# A helical minibinder against a Campylobacter tetratricopeptide repeat protein

Covering a protein surface that mixes hydrocarbon with charged and amide groups poses a chemical problem: nonpolar side chains benefit from leaving water, whereas polar ones need partners to replace it. The target here, a tetratricopeptide repeat protein from Campylobacter, presented such a surface, built mostly from helices.

Target sequence: MKKITVFGLMLISALAIDNPMANILKDYENKCNTGDEMACGVAGGVYDFAFEVYGVKQDYGKAMKFYKKGCDNGNYRPCNNLGSMYDNEKGVKQDYKKAFELYTKSCDIGNDALGCRNLGFLYINKHVSGINEKQAFLEGFGRVKKVATSRRILLLAAFWAMYI

Starting binder, 88 residues: SKKIKEVKKHIKTLEKIEKEDEDKLKKLKQKQEETKEIFDADPESPKVKKQKEKNIEQIAEDDEMVDQELNHIKRAIKVAKKLLKKLQ

Predicted structure:
């Protein structure tokens, strides 16, 4: 009986089906799990929006886990990205309060340009409770202006100035 | 009536930006596919592999940046249209 030969061929065939991009992703996951907060951001981003390029399945649950680990360990772009998931209902129910907390951490602690822009939009689009429209505009405009955003975003802020 | 005119102009500006961001996302998705094809064609060179990885990471970050902006633009359009109805 040549069971070892058949098993060997099956094993060789399985190894030949390796996805090189998925192996690169696994390396980022391993680095994240050993304390590399930048690798956490990459791994989270793959499961969030770059899954097709890496030949893996989209997985918002994994994205959130990696983003949280990166955010908790001082990579503030993952804080922004996790906030964007709550803001845009990506695999979770929309939660502007959680988005606000995460964007605030990204912007005010991390000085992350995307975090400041997104926090500003929460204010400008009136997704921050307990604040009147004039105060919401002032807070939102301040955050957008702080990060030298594109002229297009400043036009949005200027519209609210004319309205108020 | 001046307020209505300014809000309509603002909506038109936002819709132009929405279209530009949508077109940019289409180009980024095409670029992602092209980058994957190049990587699949020559995966063995360590220098080429490292450069392709950096390109993939940069394209993914650009896509995320534009996607987040587009979501904000769509909401701003909704807010402005709601304001327009209120003024009319």
């Amino acid at each position: 009986m040549k069971k070892i030969t058949v098993f060997g061929l099956m094993l060789i065939s399985a190894l030949a089906i390796d996805n090189p991009m998925a192996n690169i992703l696994k390396d980022y996951e391993n680095k994240c799990n050993t304390g590399d907060e930048m690798a956490c951001g990459v791994a989270g981003g793959v499961y969030d929006f770059a899954f097709e390029v890496y030949g893996v399945k989209q997985d918002y649950g994994k994205a959130m886990k990696f983003y949280k680990k990166g955010c908790d360990n001082g990579n503030y772009r993952p804080c922004n990205n996790l906030g964007s998931m709550y803001d845009n209902e990506k695999g979770v129910k929309q939660d502007y309060k959680k988005a606000f907390e995460l964007y605030t951490k990204s912007c005010d602690i991390g000085n992350d340009a995307l975090g400041c822009r997104n926090l500003g939009f929460l204010y400008i689009n009136k997704h921050v409770s307990g604040i009147n429209e004039k105060q919401a505009f002032l807070e939102g405009f301040g955050r957008v202006k702080k990060v030298a955003t594109s002229r297009r975003i400043l036009l949005l802020a200027a519209f609210w100035a004319m309205y108020i | 009536s001046k307020k209505i005119k300014e809000v309509k102009k603002h909506i038109k500006t936002l819709e132009k930006i929405e279209k530009e961001d949508e077109d940019k996302l289409k180009k980024l998705k095409q670029k992602q596919e092209e980058t994957k094809e190049i990587f699949d064609a020559d995966p063995e060179s360590p220098k080429v592999k490292k450069q392709k990885e950096k390109n993939i990471e940069q394209i993914a970050e650009d896509d995320e940046m534009v996607d987040q902006e587009l979501n904000h633009i769509k909401r701003a359009i909704k807010v402005a249209k709601k304001l327009l109805k209120k003024l009319q």

All structures were computer models, and effects on binding were predicted from them rather than measured. Residues below belong to the binder unless assigned to the target.

1. The first design made D21E+R75F, one substitution in each binder helix. The starting sequence had no reliable placement on the target, so neither old residue had assignable contacts. The pair ranked worse and was dropped. Its placement was also uncertain, leaving no structural explanation.

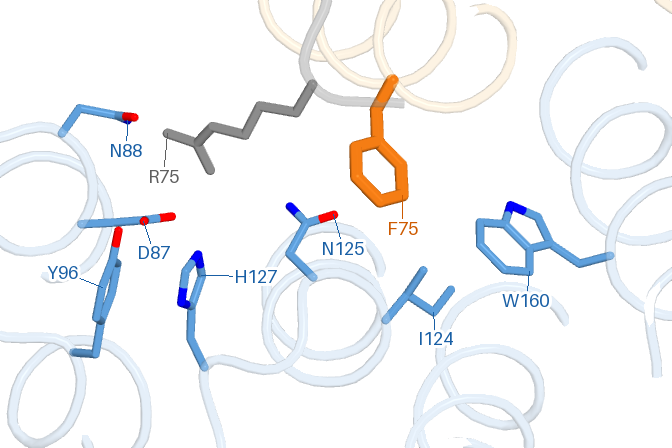
R75F near target D87, N88 and W160, with the old side chain gray, the new one orange and target residues blue. The close-ups each come from a single predicted structure, whose polar contacts are dashed; the text counts only contacts that most of the models share.

2. E6Q+M65V was also applied to the starting sequence, with its undefined contacts. This design ranked better and became the parent sequence. Q6, in helix 1, lay against target M162, and V65, in helix 2, against target L114. Both contacts put uncharged side chains beside nonpolar ones, a plausible benefit, but their contributions could not be separated.

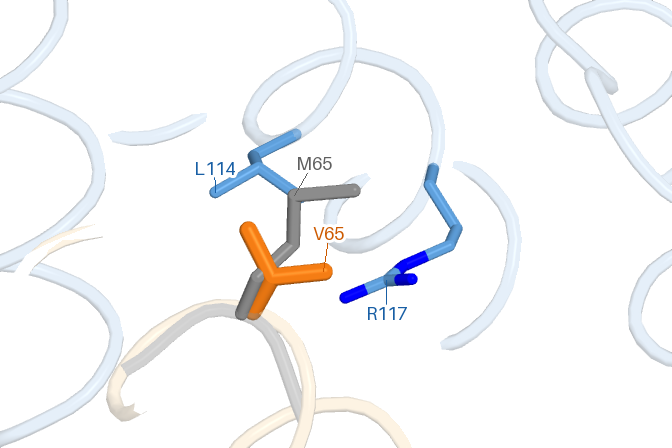
M65V with target L114 and R117.

3. R75S shortened a helix 2 arginine that formed a salt bridge with target D87 and hydrogen bonds to the target's D87 backbone and N88. The substitution was expected to reduce affinity and was not kept. The binder could no longer be placed reliably, perhaps because serine lacked the reach and charge to maintain this network.

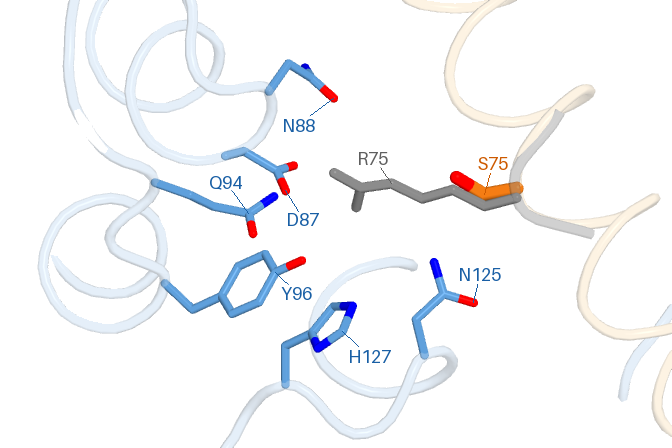
R75S with target D87, N88 and N125.

4. E53T replaced a helix 2 glutamate that only grazed target M21 and I24. It ranked far better and was carried forward. T53 settled against target M21, the binder shifted, and H10 and I17 reached target L156, although N71 left target N88. Removing a charge beside nonpolar residues probably helped, as may the repositioning.

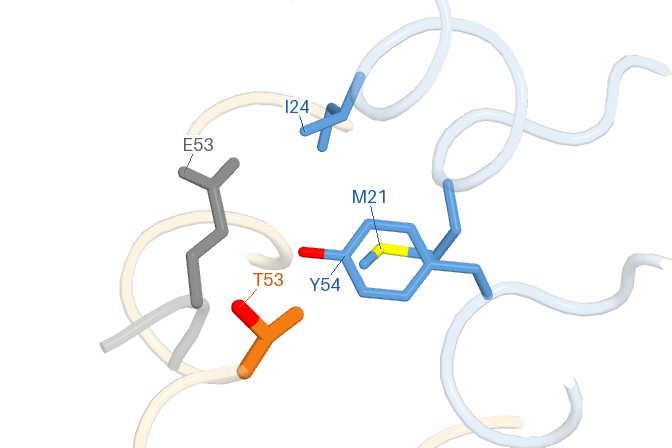
E53T with target M21, I24 and Y54.

5. K50F+A76L altered two helix 2 positions. K50 touched target I24 and paired with target D27, while lying near the like charge of target K31; A76 touched target W160 and made a backbone hydrogen bond to target N125. The design ranked worse, so the parent sequence stood. F50 retained only target I24, and L76 met target F121 and F159. H72 lost contacts with target N118 and N125, suggesting that the added hydrocarbon did not repay the disturbed polar interactions.

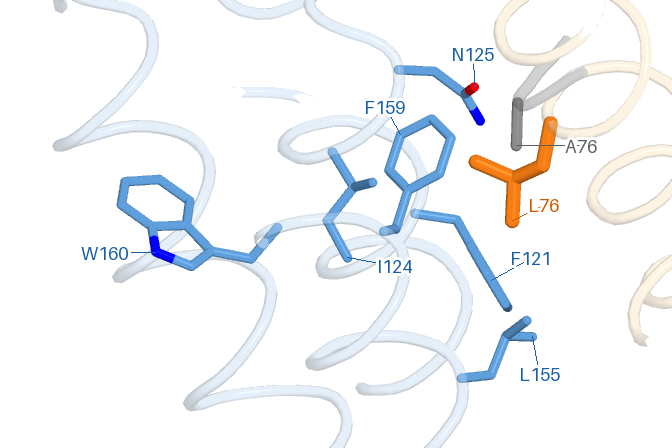
A76L with target F121, N125, F159 and W160.

6. Q6E+H10N changed helix 1, where Q6 brushed target F159 and M162 and H10 rested on target L156 and F159. A large loss of affinity was predicted, and the pair was discarded. E6 contacted target M162, and N10 kept only target F159. The binder shifted, separating I17 from target L156 and T53 from target M21 despite new contacts elsewhere. An added charge and a lost ring may both have suited this nonpolar patch poorly.

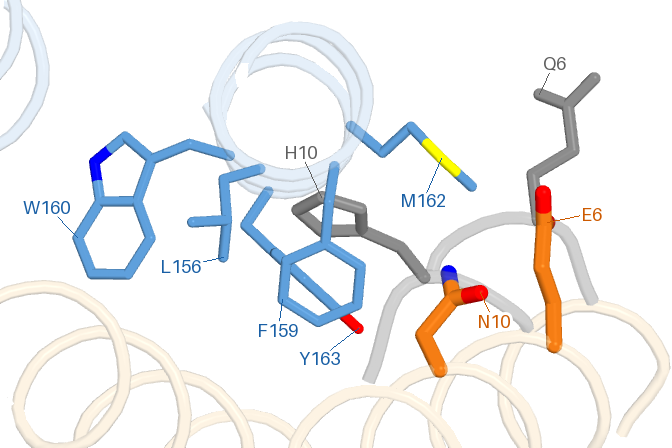
Q6E+H10N with target L156, F159 and M162.

7. H10N+L83F combined the same histidine substitution with one at L83, a helix 2 neighbor of target Y163. It ranked worse than the parent sequence, which was retained. F83 stayed on target Y163, and N10 hydrogen-bonded to that tyrosine while touching target F159. However, the binder moved, and positions 10, 14 and 17 all lost target L156. H10N was thus a plausible liability, though never tested alone.

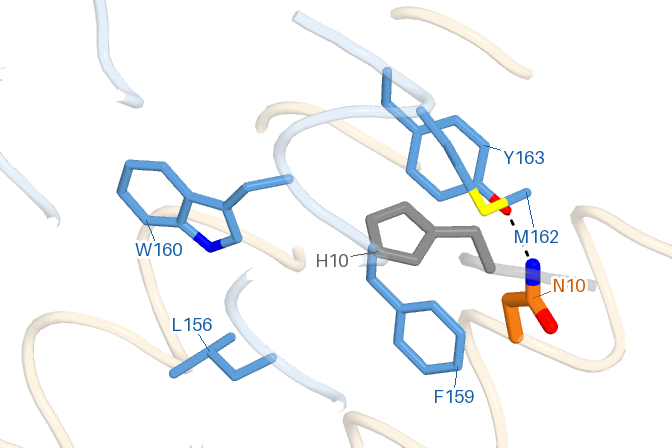
H10N with target L156, F159 and Y163.

8. I17W enlarged a helix 1 residue lying against target R152 and L156. Expected to enhance affinity, it entered the parent sequence. W17 kept both partners and extended to target L155 and F159, while H10 and L14 left target L156 as the binder shifted. The broad indole ring probably covered this surface more fully than isoleucine.

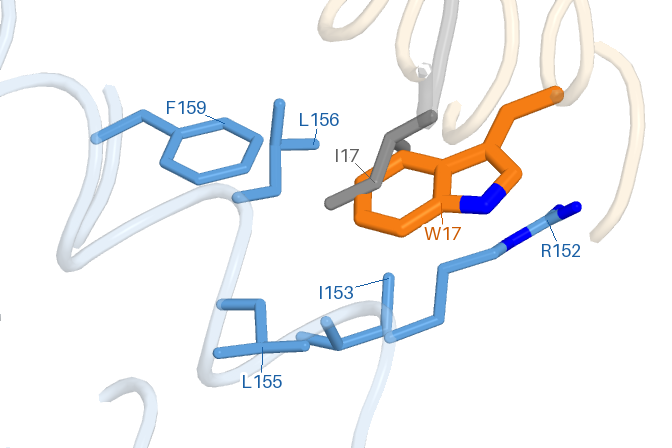
I17W with target R152, L155, L156 and F159.

9. E33V removed a helix 1 charge beside target V53. The ranking was essentially unchanged, and E33 stayed. Valine touched the same target residue, while I56 lost target F51. This contact apparently had little preference between the two side chains.

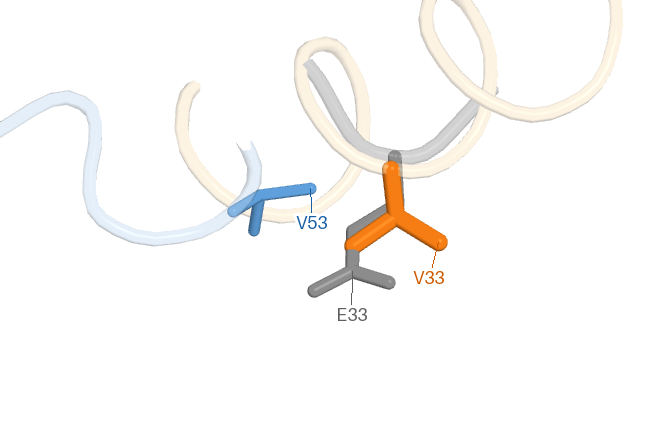
E33V with target V53.

10. Q6L+D21K replaced two helix 1 residues: Q6, which touched target M162, and D21, which formed a salt bridge with target R152. The design ranked far worse and was set aside. L6 preserved its contact, but K21 had no stable partner, and W17 lost target L156. Charge reversal beside the target arginine was the likelier cause, although Q6L may have contributed.

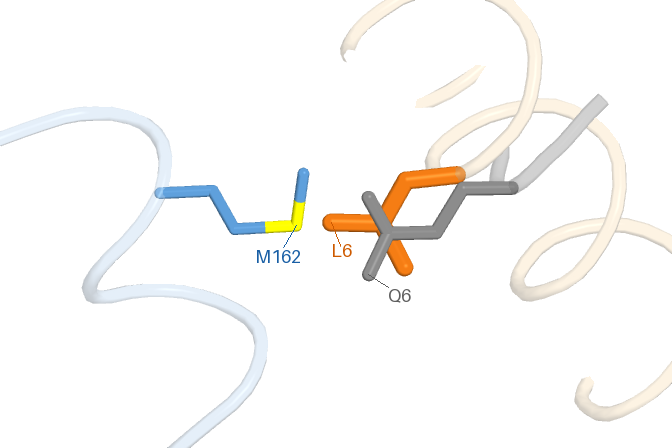
Q6L with target M162.

11. K52V+E64A removed two charges from helix 2. K52 lay against target M21 and I24; E64 touched target F49, hydrogen-bonded to target N81 and formed a salt bridge with target R77. The pair ranked better and was adopted. V52 only skimmed the lysine's former partners, and A64 kept just target F49. Elsewhere, Q32 and T35 gained target Y54 and F39 gained target I24, while I56 lost several contacts. The old charges may have cost more to bury than their interactions returned, but neither substitution was isolated.

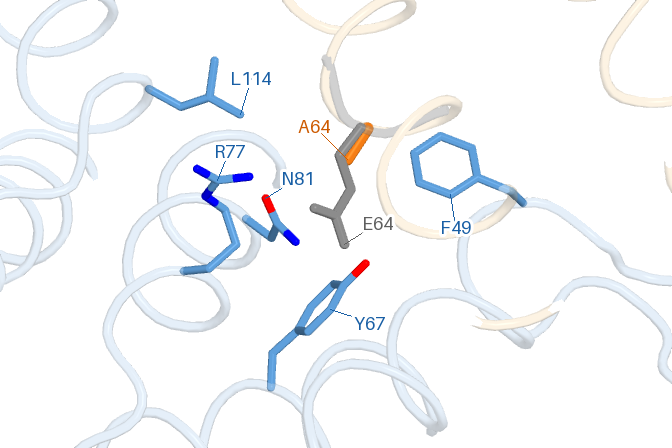
E64A with target F49, R77 and N81.

12. V52M lengthened the side chain that now scarcely reached target M21 and I24. Predicted affinity stayed about level, and valine was retained. Methionine made fuller contact with both, suggesting that extra packing here mattered little.

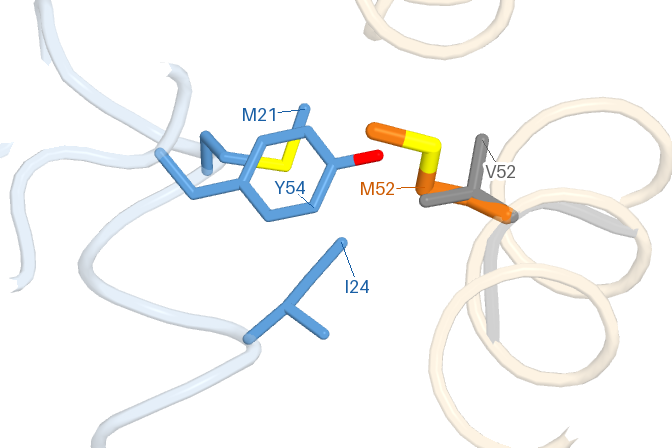
V52M with target M21, I24 and Y54.

13. H10R exchanged the helix 1 histidine, now resting on target F159 and M162. The design ranked alongside the parent sequence and did not replace it. Arginine preserved both contacts, perhaps because its long chain and flat end could stand in for the ring.

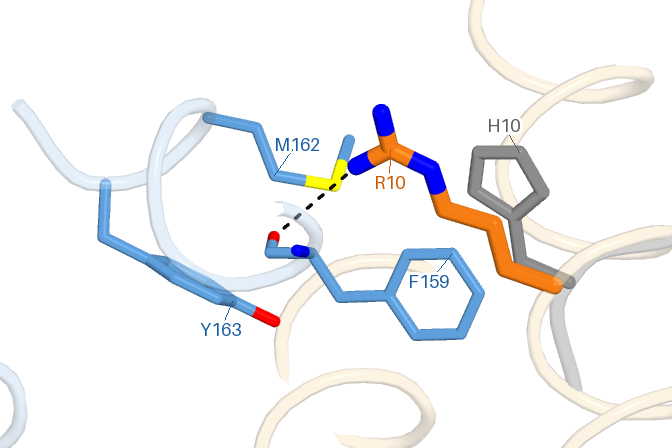
H10R with target F159, M162 and Y163.

14. D63E added a methylene group to a helix 2 residue touching target F49. No appreciable change in ranking followed, so D63 remained. Glutamate kept the charge and the contact, consistent with a conservative exchange, and A60 reached target F51 without evident benefit.

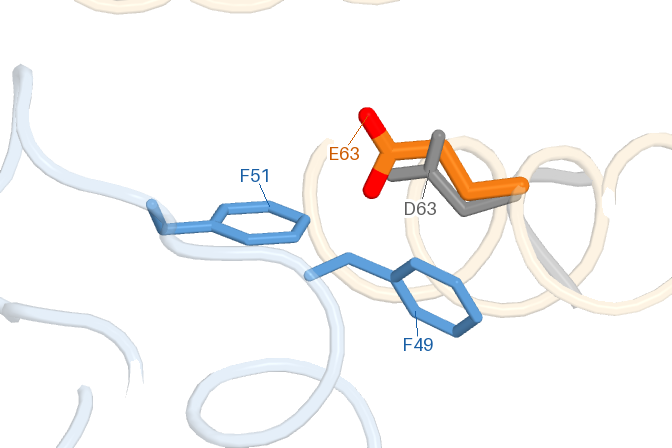
D63E with target F49 and F51.

15. K36F+R75M replaced a helix 1 lysine touching target M21 and V53, together with the arginine bonded to target D87 and N88. The combination was expected to reduce affinity and was rejected. F36 contacted target L9, M21 and Y54, but M75 merely brushed target N125 and H127, and V79 lost target Y163. Given the result of R75S alone, losing the arginine network was the likely cause; the effect of K36F remained unresolved.

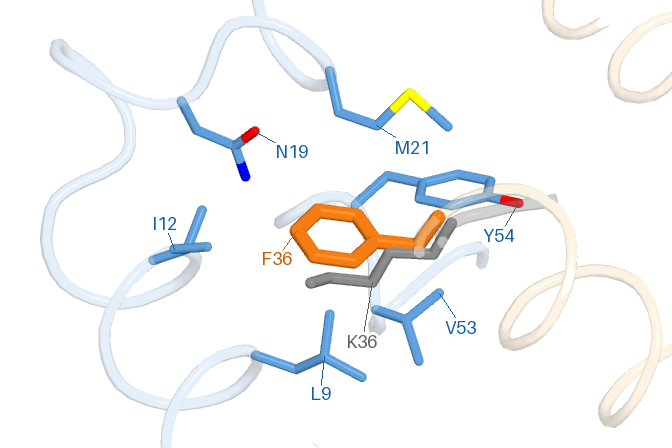
K36F with target L9, M21, V53 and Y54.

16. W17Y put a smaller aromatic residue where tryptophan spanned target R152, L155, L156 and F159. It ranked about the same, and W17 was kept. Tyrosine contacted only target R152, adding a backbone hydrogen bond, while V79 lost target Y163. The new bond may have offset the reduced coverage, so breadth alone did not explain the results at this position.

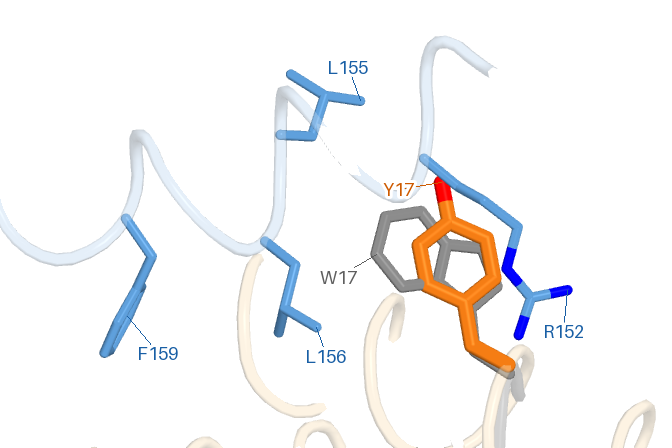
W17Y with target R152, L155, L156 and F159.

The best sequence overall was design 11, which carried E6Q+I17W+K52V+E53T+E64A+M65V. It ranked far better than the start and had a confidently modelled interface.

Final binder: SKKIKQVKKHIKTLEKWEKEDEDKLKKLKQKQEETKEIFDADPESPKVKKQVTKNIEQIAEDDAVVDQELNHIKRAIKVAKKLLKKLQ

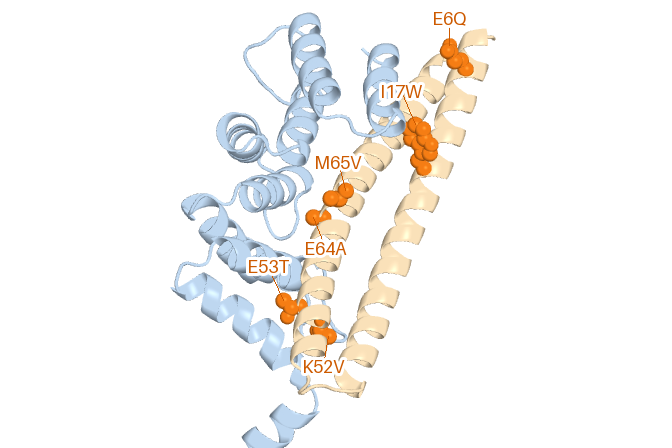
The whole final complex, with the target pale blue, the binder pale orange and side chains that differ from the start as orange spheres.

The predictions favored a binder that covered two largely nonpolar regions of the target. Around target L156, F159, M162 and Y163, the cover came from Q6, H10, L14, W17, I73, V79 and L83. Position 17 did best with an aromatic residue, either tryptophan or tyrosine, and position 10 accepted histidine or arginine. Around target M21, I24, Y28 and Y54, the interface involved Q32, T35, F39, T53 and I56. Here neutral threonine was strongly preferred to glutamate at position 53. Uncharged residues at 52 and 64, the latter beside target F49, were favored as a pair.

The favored designs also supplied partners for the target's polar groups. R75 against target D87 and N88 had the most direct support, followed by acidic D21 against target R152. The final model also paired E20 and E69 with target R152, E61 with target R77, D67 with target K90, and Q68 with target N80, N81 and N118, although these binder positions were never varied. The predictions argued against removing R75 and, from paired substitutions only, against lysine at 21, asparagine at 10, and bulky nonpolar residues at 50 and 76 that displaced polar contacts.